A nanobody against the IIB subunit of a lactose/cellobiose PTS

The target is the lactose/cellobiose-specific IIB subunit of a bacterial phosphotransferase system (PTS). The site lies mostly on helices and a loop, where leucines form a hydrophobic surface among lysines, an arginine and a histidine.

Target sequence: MKKIYLFCSAGMSTSLVAARMQAAADAHKLPLDIQAFPIASMDTTVAETNPDMILLGPQVKFKFDETKDKYADQGIPVSVIDAKDYGNVDAERILKRALLDLKESRGK

Starting nanobody: QLQLVESGGGLVQAGGSMRLSCAASGTIDDYIVGWHRQAPGKQRELVAKILYFLIYYDDSVKGRFTISRDNTKNTVYLQMNSLKVEDTAVYYCAALNFLSSTEEYWGQGTQVTVSS

Predicted starting complex, target first:
């Protein structure tokens, strides 16, 4: 079971995105746990759950470099959700991009 | 048009092992590739599925079967250990382009027979 955790400032919209991504993963029988959390809780959540990937919502894109550097030693890849896909709640495209990024981070 | 060809089936004694191969005519790097089986008189069922490093097993085969792939050979394997008579079926390889979600491709199947 791989954990893909979303962090953003807007809890309700991000929770909807995560729920639809989980539904898409379940439809494909992919062993994923996809959840959303407030950005303010990131340090605690990551320490307690050790996610396989962090996705930042577009509203917190400015935290990308800081977040990537913070978790680089733990081997946790960080990506930013595309603003258009987030606004459209295009969970299938977000999931596809997340899995491609996760694949690339694990090496070729 | 992706073509899939299964091989490696045959007759094996209960408790034995067998390895199935699914050779694709092109790249399957971004395909969800699955093994399905259909026993006589039963519905086709998913056995195992792989996308990148993500792997799913049906509970009936977990711990006995291992799915893997070699992208340089465009081939997906199913290593079947501790075989049971209940594993007797035609085994099919299927591939779905994960990125496009447009079309699912199927092989013709390979027979696996487990004798007691």
């Amino acid at each position: 079971m791989k954990k893909i955790y979303l962090f953003c400032s807007a809890g309700m919209s991000t929770s909807l995105v995560a729920a639809r991504m989980q539904a898409a993963a379940d439809a494909h029988k992919l062993p994923l746990d996809i959840q959303a959390f407030p950005i303010a809780s990131m340090d605690t959540t990551v320490a307690e759950t050790n996610p396989d990937m962090i996705l930042l919502g577009p509203q917190v894109k400015f935290k990308f470099d800081e977040t990537k550097d913070k978790y680089a030693d733990q081997g946790i890849p960080v990506s930013v959700i595309d603003a258009k896909d987030y606004g459209n709640v295009d969970a299938e495209r977000i999931l596809k991009r997340a899995l491609l990024d996760l694949k690339e981070s694990r090496g070729k | 048009q992706l073509q899939l060809v299964e091989s490696g089936g045959g007759l094996v004694q209960a408790g034995g092992s067998m390895r199935l191969s699914c050779a694709a005519s092109g790249t399957i790097d971004d395909y969800i590739v699955g093994w399905h089986r259909q026993a006589p008189g039963k519905q086709r069922e998913l056995v195992a599925k792989i996308l990148y490093f993500l792997i799913y097993y049906d509970d009936s085969v977990k711990g006995r079967f291992t799915i893997s792939r070699d992208n340089t050979k465009n081939t997906v394997y199913l290593q079947m250990n501790s075989l049971k008579v209940e594993d007797t079926a035609v085994y099919y390889c299927a591939a779905l382009n994960f990125l496009s979600s447009t079309e699912e491709y199927w092989g013709q199947g390979t027979q696996v027979t487990v004798s007691s």

Nothing here has been measured, and all structures and effects on binding are a model's predictions. Residues are numbered sequentially along each chain, not by an antibody scheme. Every substitution is in the binder, and each trial starts from the best design so far.

Binder Tyr52 in CDR2 touches target Leu99 and Lys103, while the binder's own Leu99 in CDR3 touches target Lys96 and Leu100 and hydrogen-bonds to that lysine through its backbone. What do p.Tyr52Trp and p.Leu99Phe do together? They bring a predicted gain, and both are kept. Trp52 adds target Leu100, Phe99 adds target Leu99 but loses the hydrogen bond, and binder Asp29 gains a salt bridge to target Lys103. Larger rings probably cover the leucines better, though neither substitution can be credited alone.

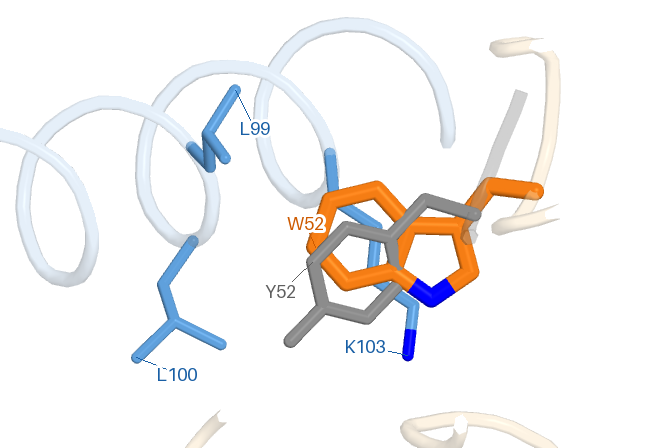
The p.Tyr52Trp substitution, with the old side chain gray, the new one orange, and target Leu99, Leu100 and Lys103 blue. Only one of the repeated predictions is pictured each time, with dashes for its possible hydrogen bonds; the discussion ignores those that don't recur across predictions.

Binder Leu96 in CDR3 only grazes target His28. How does p.Leu96Tyr fare? The variant is expected to be a stronger binder and becomes the best design so far. Tyr96 rests against the histidine and hydrogen-bonds to it, while binder Ile32 loses its contact there. A longer, polar aromatic side chain plausibly suits the histidine ring.

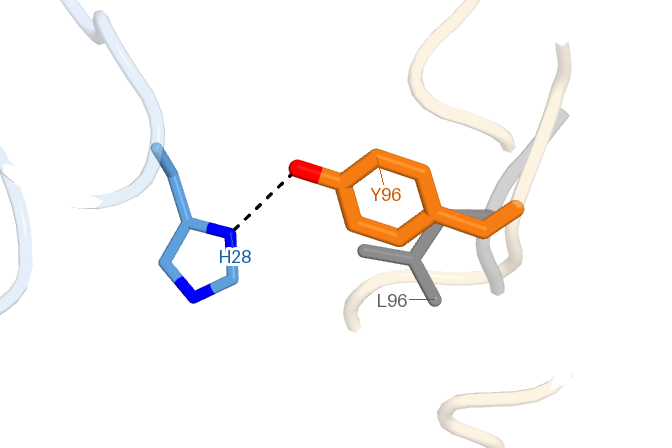
The p.Leu96Tyr substitution beside target His28.

Binder Trp52 covers target Leu99, Leu100 and Lys103, and its neighbour Phe53 lies against target Lys2, Leu102, Lys103 and Arg106. What follows from p.Trp52Tyr with p.Phe53Glu? The result is a large predicted loss. Glu53 forms salt bridges with target Lys2 and Arg106, but neither new residue touches the leucines. The charge pairs apparently cannot make up for the lost hydrophobic packing.

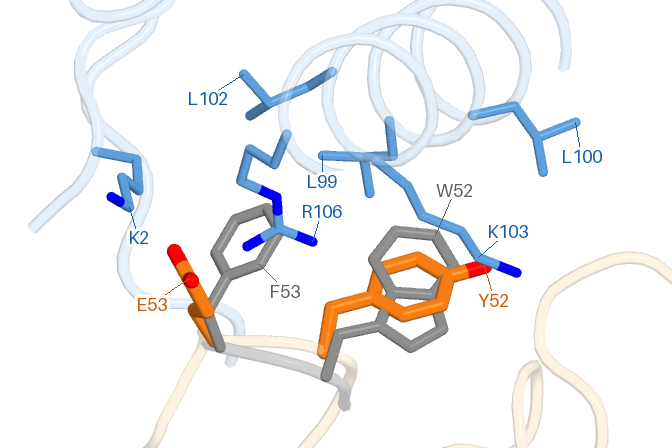
The p.Phe53Glu and p.Trp52Tyr substitutions with target Lys2, Leu99, Leu100, Leu102, Lys103 and Arg106.

In CDR2, binder Leu54 meets target Lys2, Pro31 and Leu32, while binder Phe99 meets target Lys96, Leu99 and Leu100. What is the effect of p.Leu54Met with p.Phe99Tyr? By the model, this variant is far less likely to bind. Met54 trades target Lys2 for Leu30 and Leu99. Tyr99 hydrogen-bonds to the backbone of target Lys96 but leaves both leucines, and binder Trp52 also loses target Leu100. The hydroxyl may draw the ring away from that patch, although the methionine could contribute too.

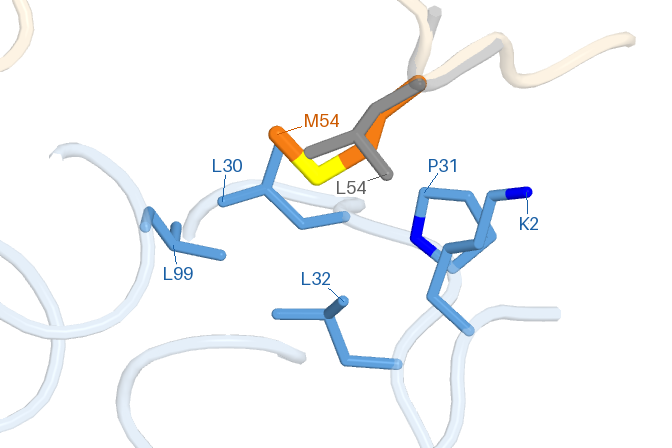
The p.Leu54Met substitution with target Lys2, Leu30, Pro31, Leu32 and Leu99.

Binder Asn97, Ser100 and Thr102 in CDR3 make no lasting contact with the target. What happens with p.Asn97Asp, p.Ser100Gly and p.Thr102Pro? The predicted effect is positive, and all three are carried forward. The new residues make no lasting contact either. Binder Ile32 regains target His28, binder Tyr96 loses its hydrogen bond, and binder Phe98 loses target Leu30. These contacts do not explain the gain, though glycine and proline might favor a useful loop shape.

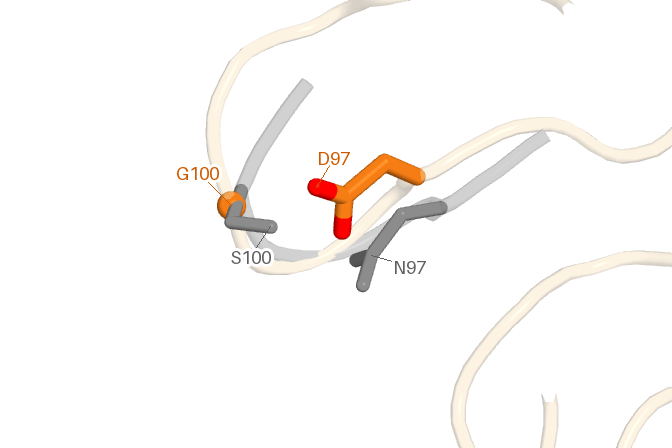
The p.Asn97Asp and p.Ser100Gly substitutions, with no target residue near enough to draw.

Binder Tyr96 still rests against target His28. What does p.Tyr96Phe, which removes only the hydroxyl, do? The variant is expected to be a much weaker binder. Phe96 keeps the histidine contact, so the contacts offer no explanation. The hydroxyl seems to matter even without a steady hydrogen bond to the target.

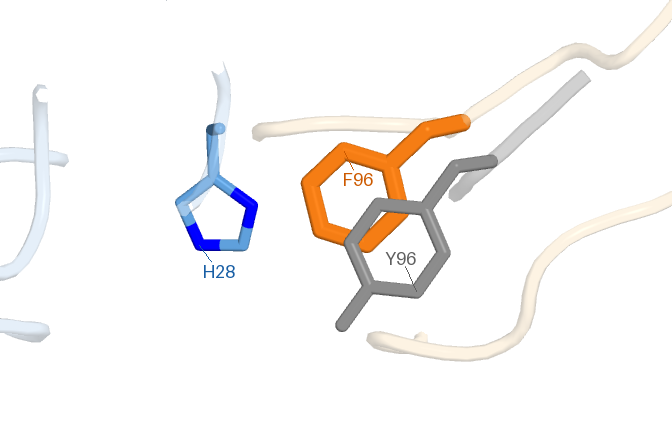
The p.Tyr96Phe substitution beside target His28.

Binder Phe98 in CDR3 touches target His28 and Lys96, and its backbone hydrogen-bonds to that lysine. How does p.Phe98Gln turn out? It gives a large predicted loss. Gln98 keeps the lysine interactions but loses the histidine, and binder Phe99 slips off target Leu99. The ring at position 98 probably fills this space and supports its neighbour in a way that a flexible amide cannot.

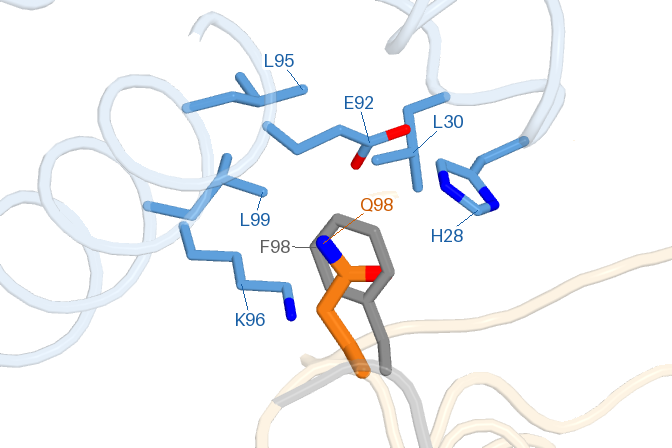
The p.Phe98Gln substitution with target His28, Leu30, Glu92, Leu95, Lys96 and Leu99.

Binder Trp52 spans target Leu99, Leu100 and Lys103, and binder Tyr56 in CDR2 lies along target Lys29. What comes of p.Trp52Tyr with p.Tyr56Val? The predicted effect is strongly negative. Tyr52 retains only target Lys103, and Val56 hardly reaches target Lys29, which also loses the binder's framework residue Leu46. Both smaller side chains seem to leave surface uncovered, but their effects cannot be separated.

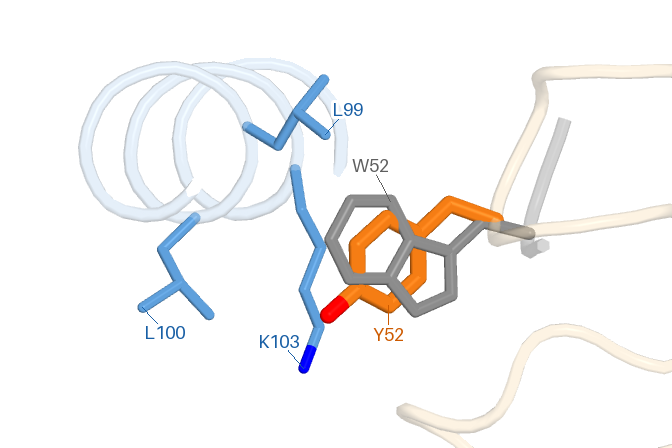
The p.Trp52Tyr substitution with target Leu99, Leu100 and Lys103.

In the binder's CDR2, Leu51 touches target Leu30, Leu54 touches target Lys2, Pro31 and Leu32, and Tyr56 touches target Lys29. What do p.Leu51His, p.Leu54Lys and p.Tyr56Ala do? They make the design far less likely to bind, by the model. The variant cannot be placed reliably, so its contacts are unknown. Removing hydrophobic surface while adding positive charge near target lysines is a plausible cause.

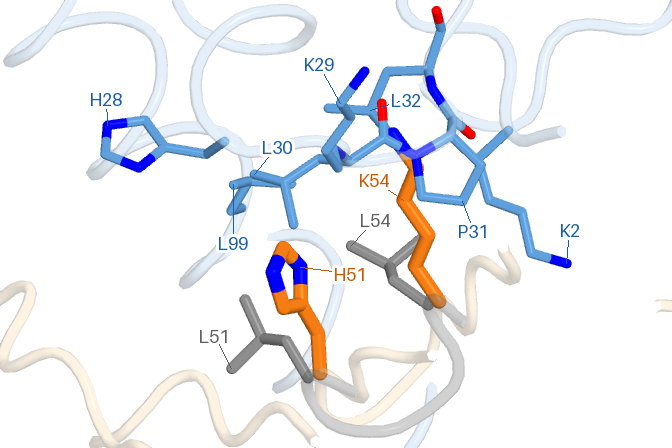
The p.Leu54Lys and p.Leu51His substitutions, overlaid on the earlier design's pose, with target residues including Lys2, Leu30, Pro31 and Leu32.

Binder Ile32 in CDR1 contacts target His28, and binder Tyr56 contacts the adjacent Lys29. How do p.Ile32Ala and p.Tyr56Val fare together? A much weaker binder is expected. Ala32 has no lasting contact and Val56 only brushes the lysine. Binder Lys49 picks up target Lys29, and binder Phe98 picks up target Leu30 and Leu99, but this apparently does not offset the shortened side chains.

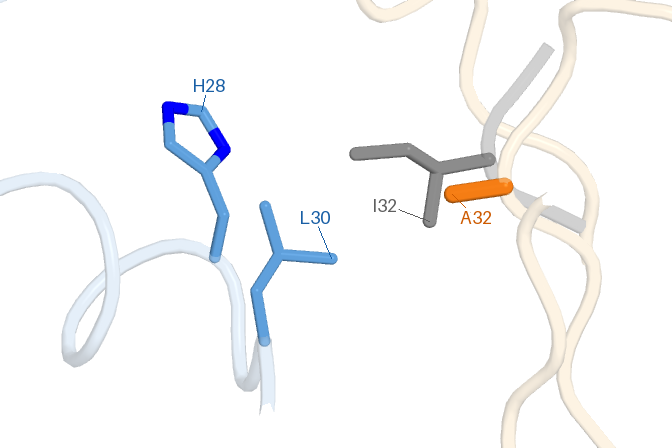
The p.Ile32Ala substitution with target His28 and Leu30.

Binder Ile32, Tyr96 and Phe98 all touch target His28, with Phe98 also meeting target Lys96. What results from p.Ile32Phe, p.Tyr96Trp and p.Phe98Ala? There is a large predicted loss, and the model finds no dependable arrangement for the complex. The bulkier residues may crowd the histidine while alanine leaves a gap.

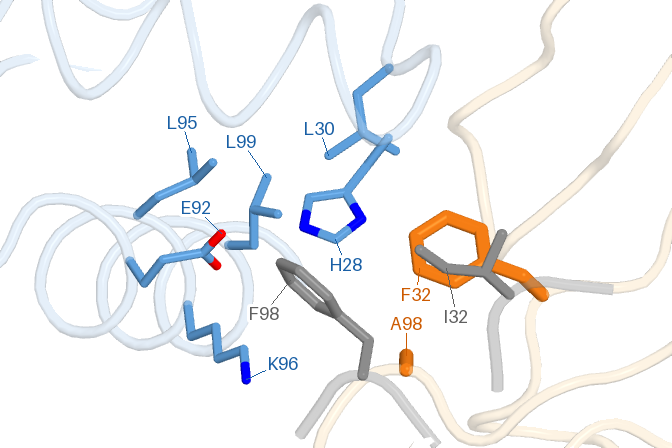
The p.Phe98Ala and p.Ile32Phe substitutions with target residues including His28, Leu30 and Lys96.

Binder Phe98 sits against target His28 and the positively charged Lys96. What does p.Phe98Asp do alone? Its predicted effect is strongly negative. The binder's placement becomes uncertain, so no salt bridge can be claimed. A short, charged side chain is probably a poor substitute for a ring so near the target's leucines.

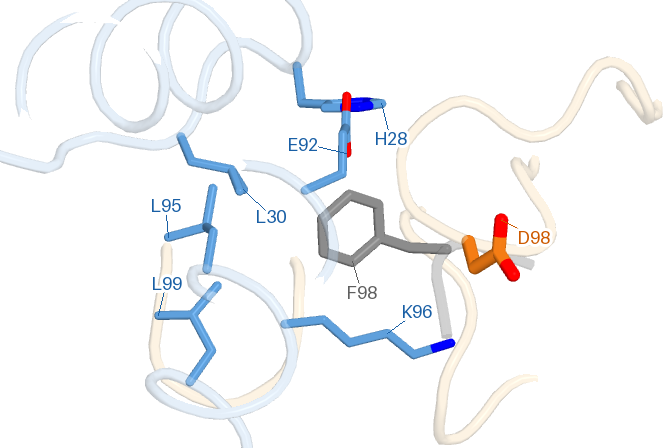
The p.Phe98Asp substitution with target His28, Leu30, Glu92, Leu95, Lys96 and Leu99.

Binder Ile55 in CDR2 skims target Pro31, binder Tyr96 meets target His28, and binder Phe98 meets target His28 and Lys96. What about p.Ile55Leu, p.Tyr96Arg and p.Phe98Lys? The model makes this variant much less likely to bind. Leu55 stays marginal, while Arg96 and Lys98 only graze target His28 and Lys96, respectively. Binder Phe99 shifts from target Leu100 toward His28 and Leu30. Flexible, positive side chains likely fit this lysine-rich site less well than rings do.

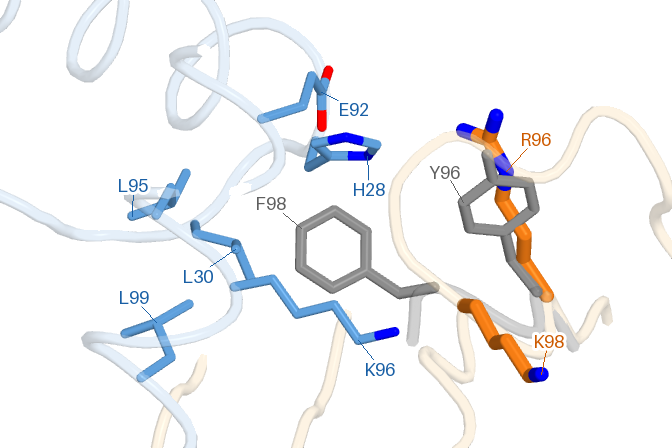
The p.Phe98Lys and p.Tyr96Arg substitutions with target residues including His28, Glu92 and Lys96.

Binder Trp52 lies over target Leu99, Leu100 and Lys103, while binder Tyr96 and Phe98 share target His28. How do p.Trp52Arg, p.Tyr96Leu and p.Phe98Leu turn out? The predicted loss is large, and no trustworthy structure of the complex emerges. Leucine may lack the flat face that suits the histidine, and arginine may be repelled by target Lys103.

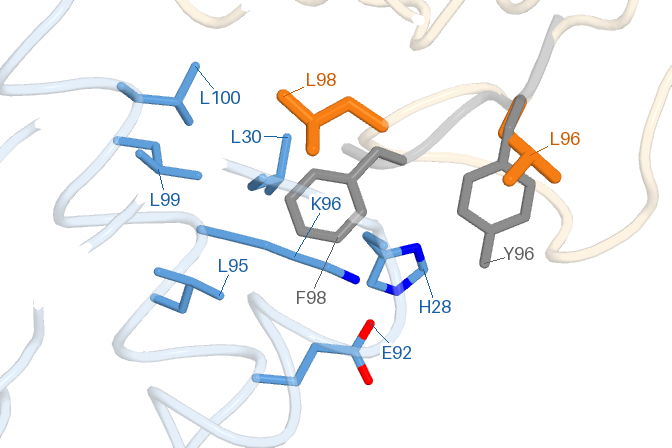
The p.Phe98Leu and p.Tyr96Leu substitutions, overlaid on the earlier design's pose, with target residues including His28, Lys96 and Leu99.

Binder Lys49 in CDR2 hydrogen-bonds to the backbone of target His28, binder Phe53 touches target Lys2, Leu102, Lys103 and Arg106, and binder Phe98 touches target His28 and Lys96. What follows from p.Lys49Leu, p.Phe53Asp and p.Phe98Thr? The design is expected to be a far weaker binder. Its position is too uncertain to give contacts, but losing the hydrogen-bonding amine and both rings could account for the result.

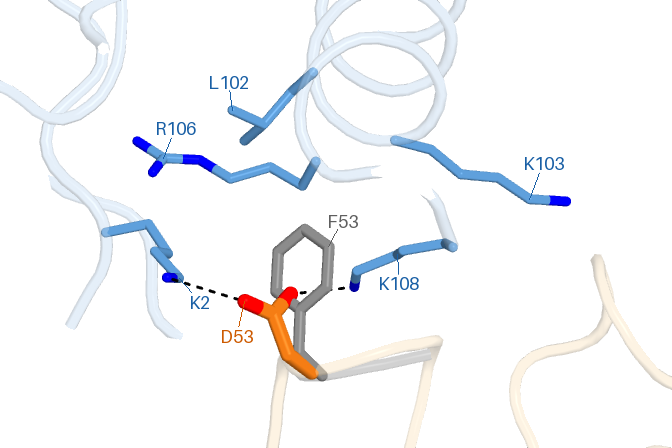
The p.Phe53Asp substitution with target Lys2, Leu102, Lys103, Arg106 and Lys108.

Binder Phe99 rests on target Lys96, Leu99 and Leu100. What does p.Phe99Ile do? The predicted effect is negative. Ile99 keeps target Lys96 and Leu100 but misses Leu99, while binder Phe98 gains target Leu95. Isoleucine seems to offer suitable hydrophobic chemistry with too little reach.

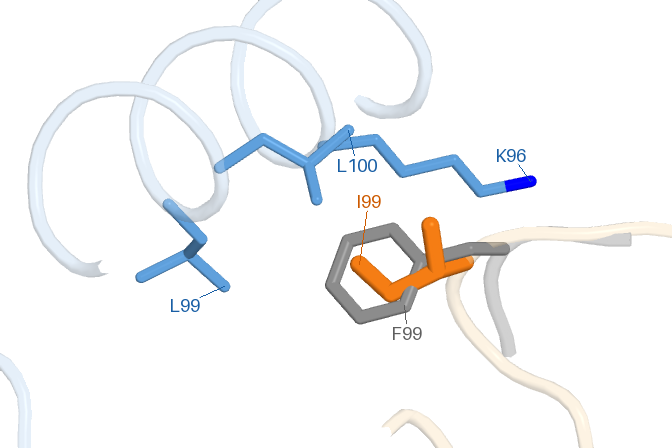
The p.Phe99Ile substitution with target Lys96, Leu99 and Leu100.

The best design overall comes from the fifth trial and carries p.Tyr52Trp, p.Leu96Tyr, p.Asn97Asp, p.Leu99Phe, p.Ser100Gly and p.Thr102Pro. It shows a large predicted gain over the start, and its interface is modelled with confidence.

Final sequence: QLQLVESGGGLVQAGGSMRLSCAASGTIDDYIVGWHRQAPGKQRELVAKILWFLIYYDDSVKGRFTISRDNTKNTVYLQMNSLKVEDTAVYYCAAYDFFGSPEEYWGQGTQVTVSS

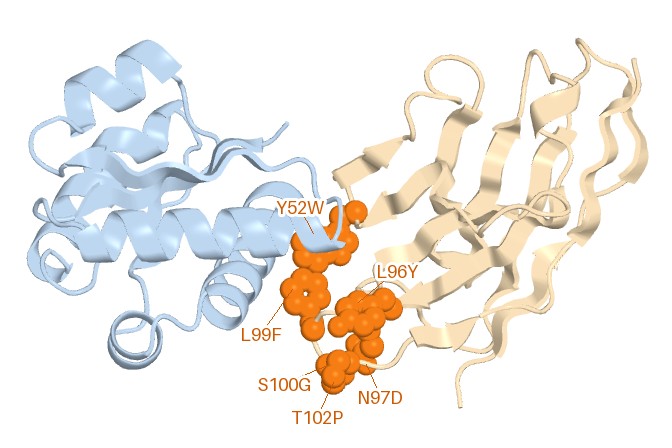
The whole final complex, with the target pale blue, the binder pale orange and the side chains that differ from the start as orange spheres.

The predictions favor a binder that covers this target's leucines and the long stems of its basic side chains with aromatic rings. Binder Trp52 and Phe99 share target Leu99 and Leu100, binder Phe53 reaches target Leu102 and the basic residues around it, and binder Tyr96 and Phe98 meet target His28. Single substitutions give the clearest support for tyrosine at binder position 96 and phenylalanine at 98 and 99.

With less certainty, the combined trials favor keeping binder Ile32 and Lys49 at target His28, binder Tyr56 at target Lys29, and the hydrophobic binder Leu51 and Leu54 along target Leu30 to Leu32. They also favor Asp97, Gly100 and Pro102 as a set in CDR3. The salt bridge from binder Asp30 to target Lys103 is present in the final model but untested. The predictions argue against shrinking the contact residues or exchanging their rings for polar or charged side chains, even acidic ones that look complementary to this positively charged site.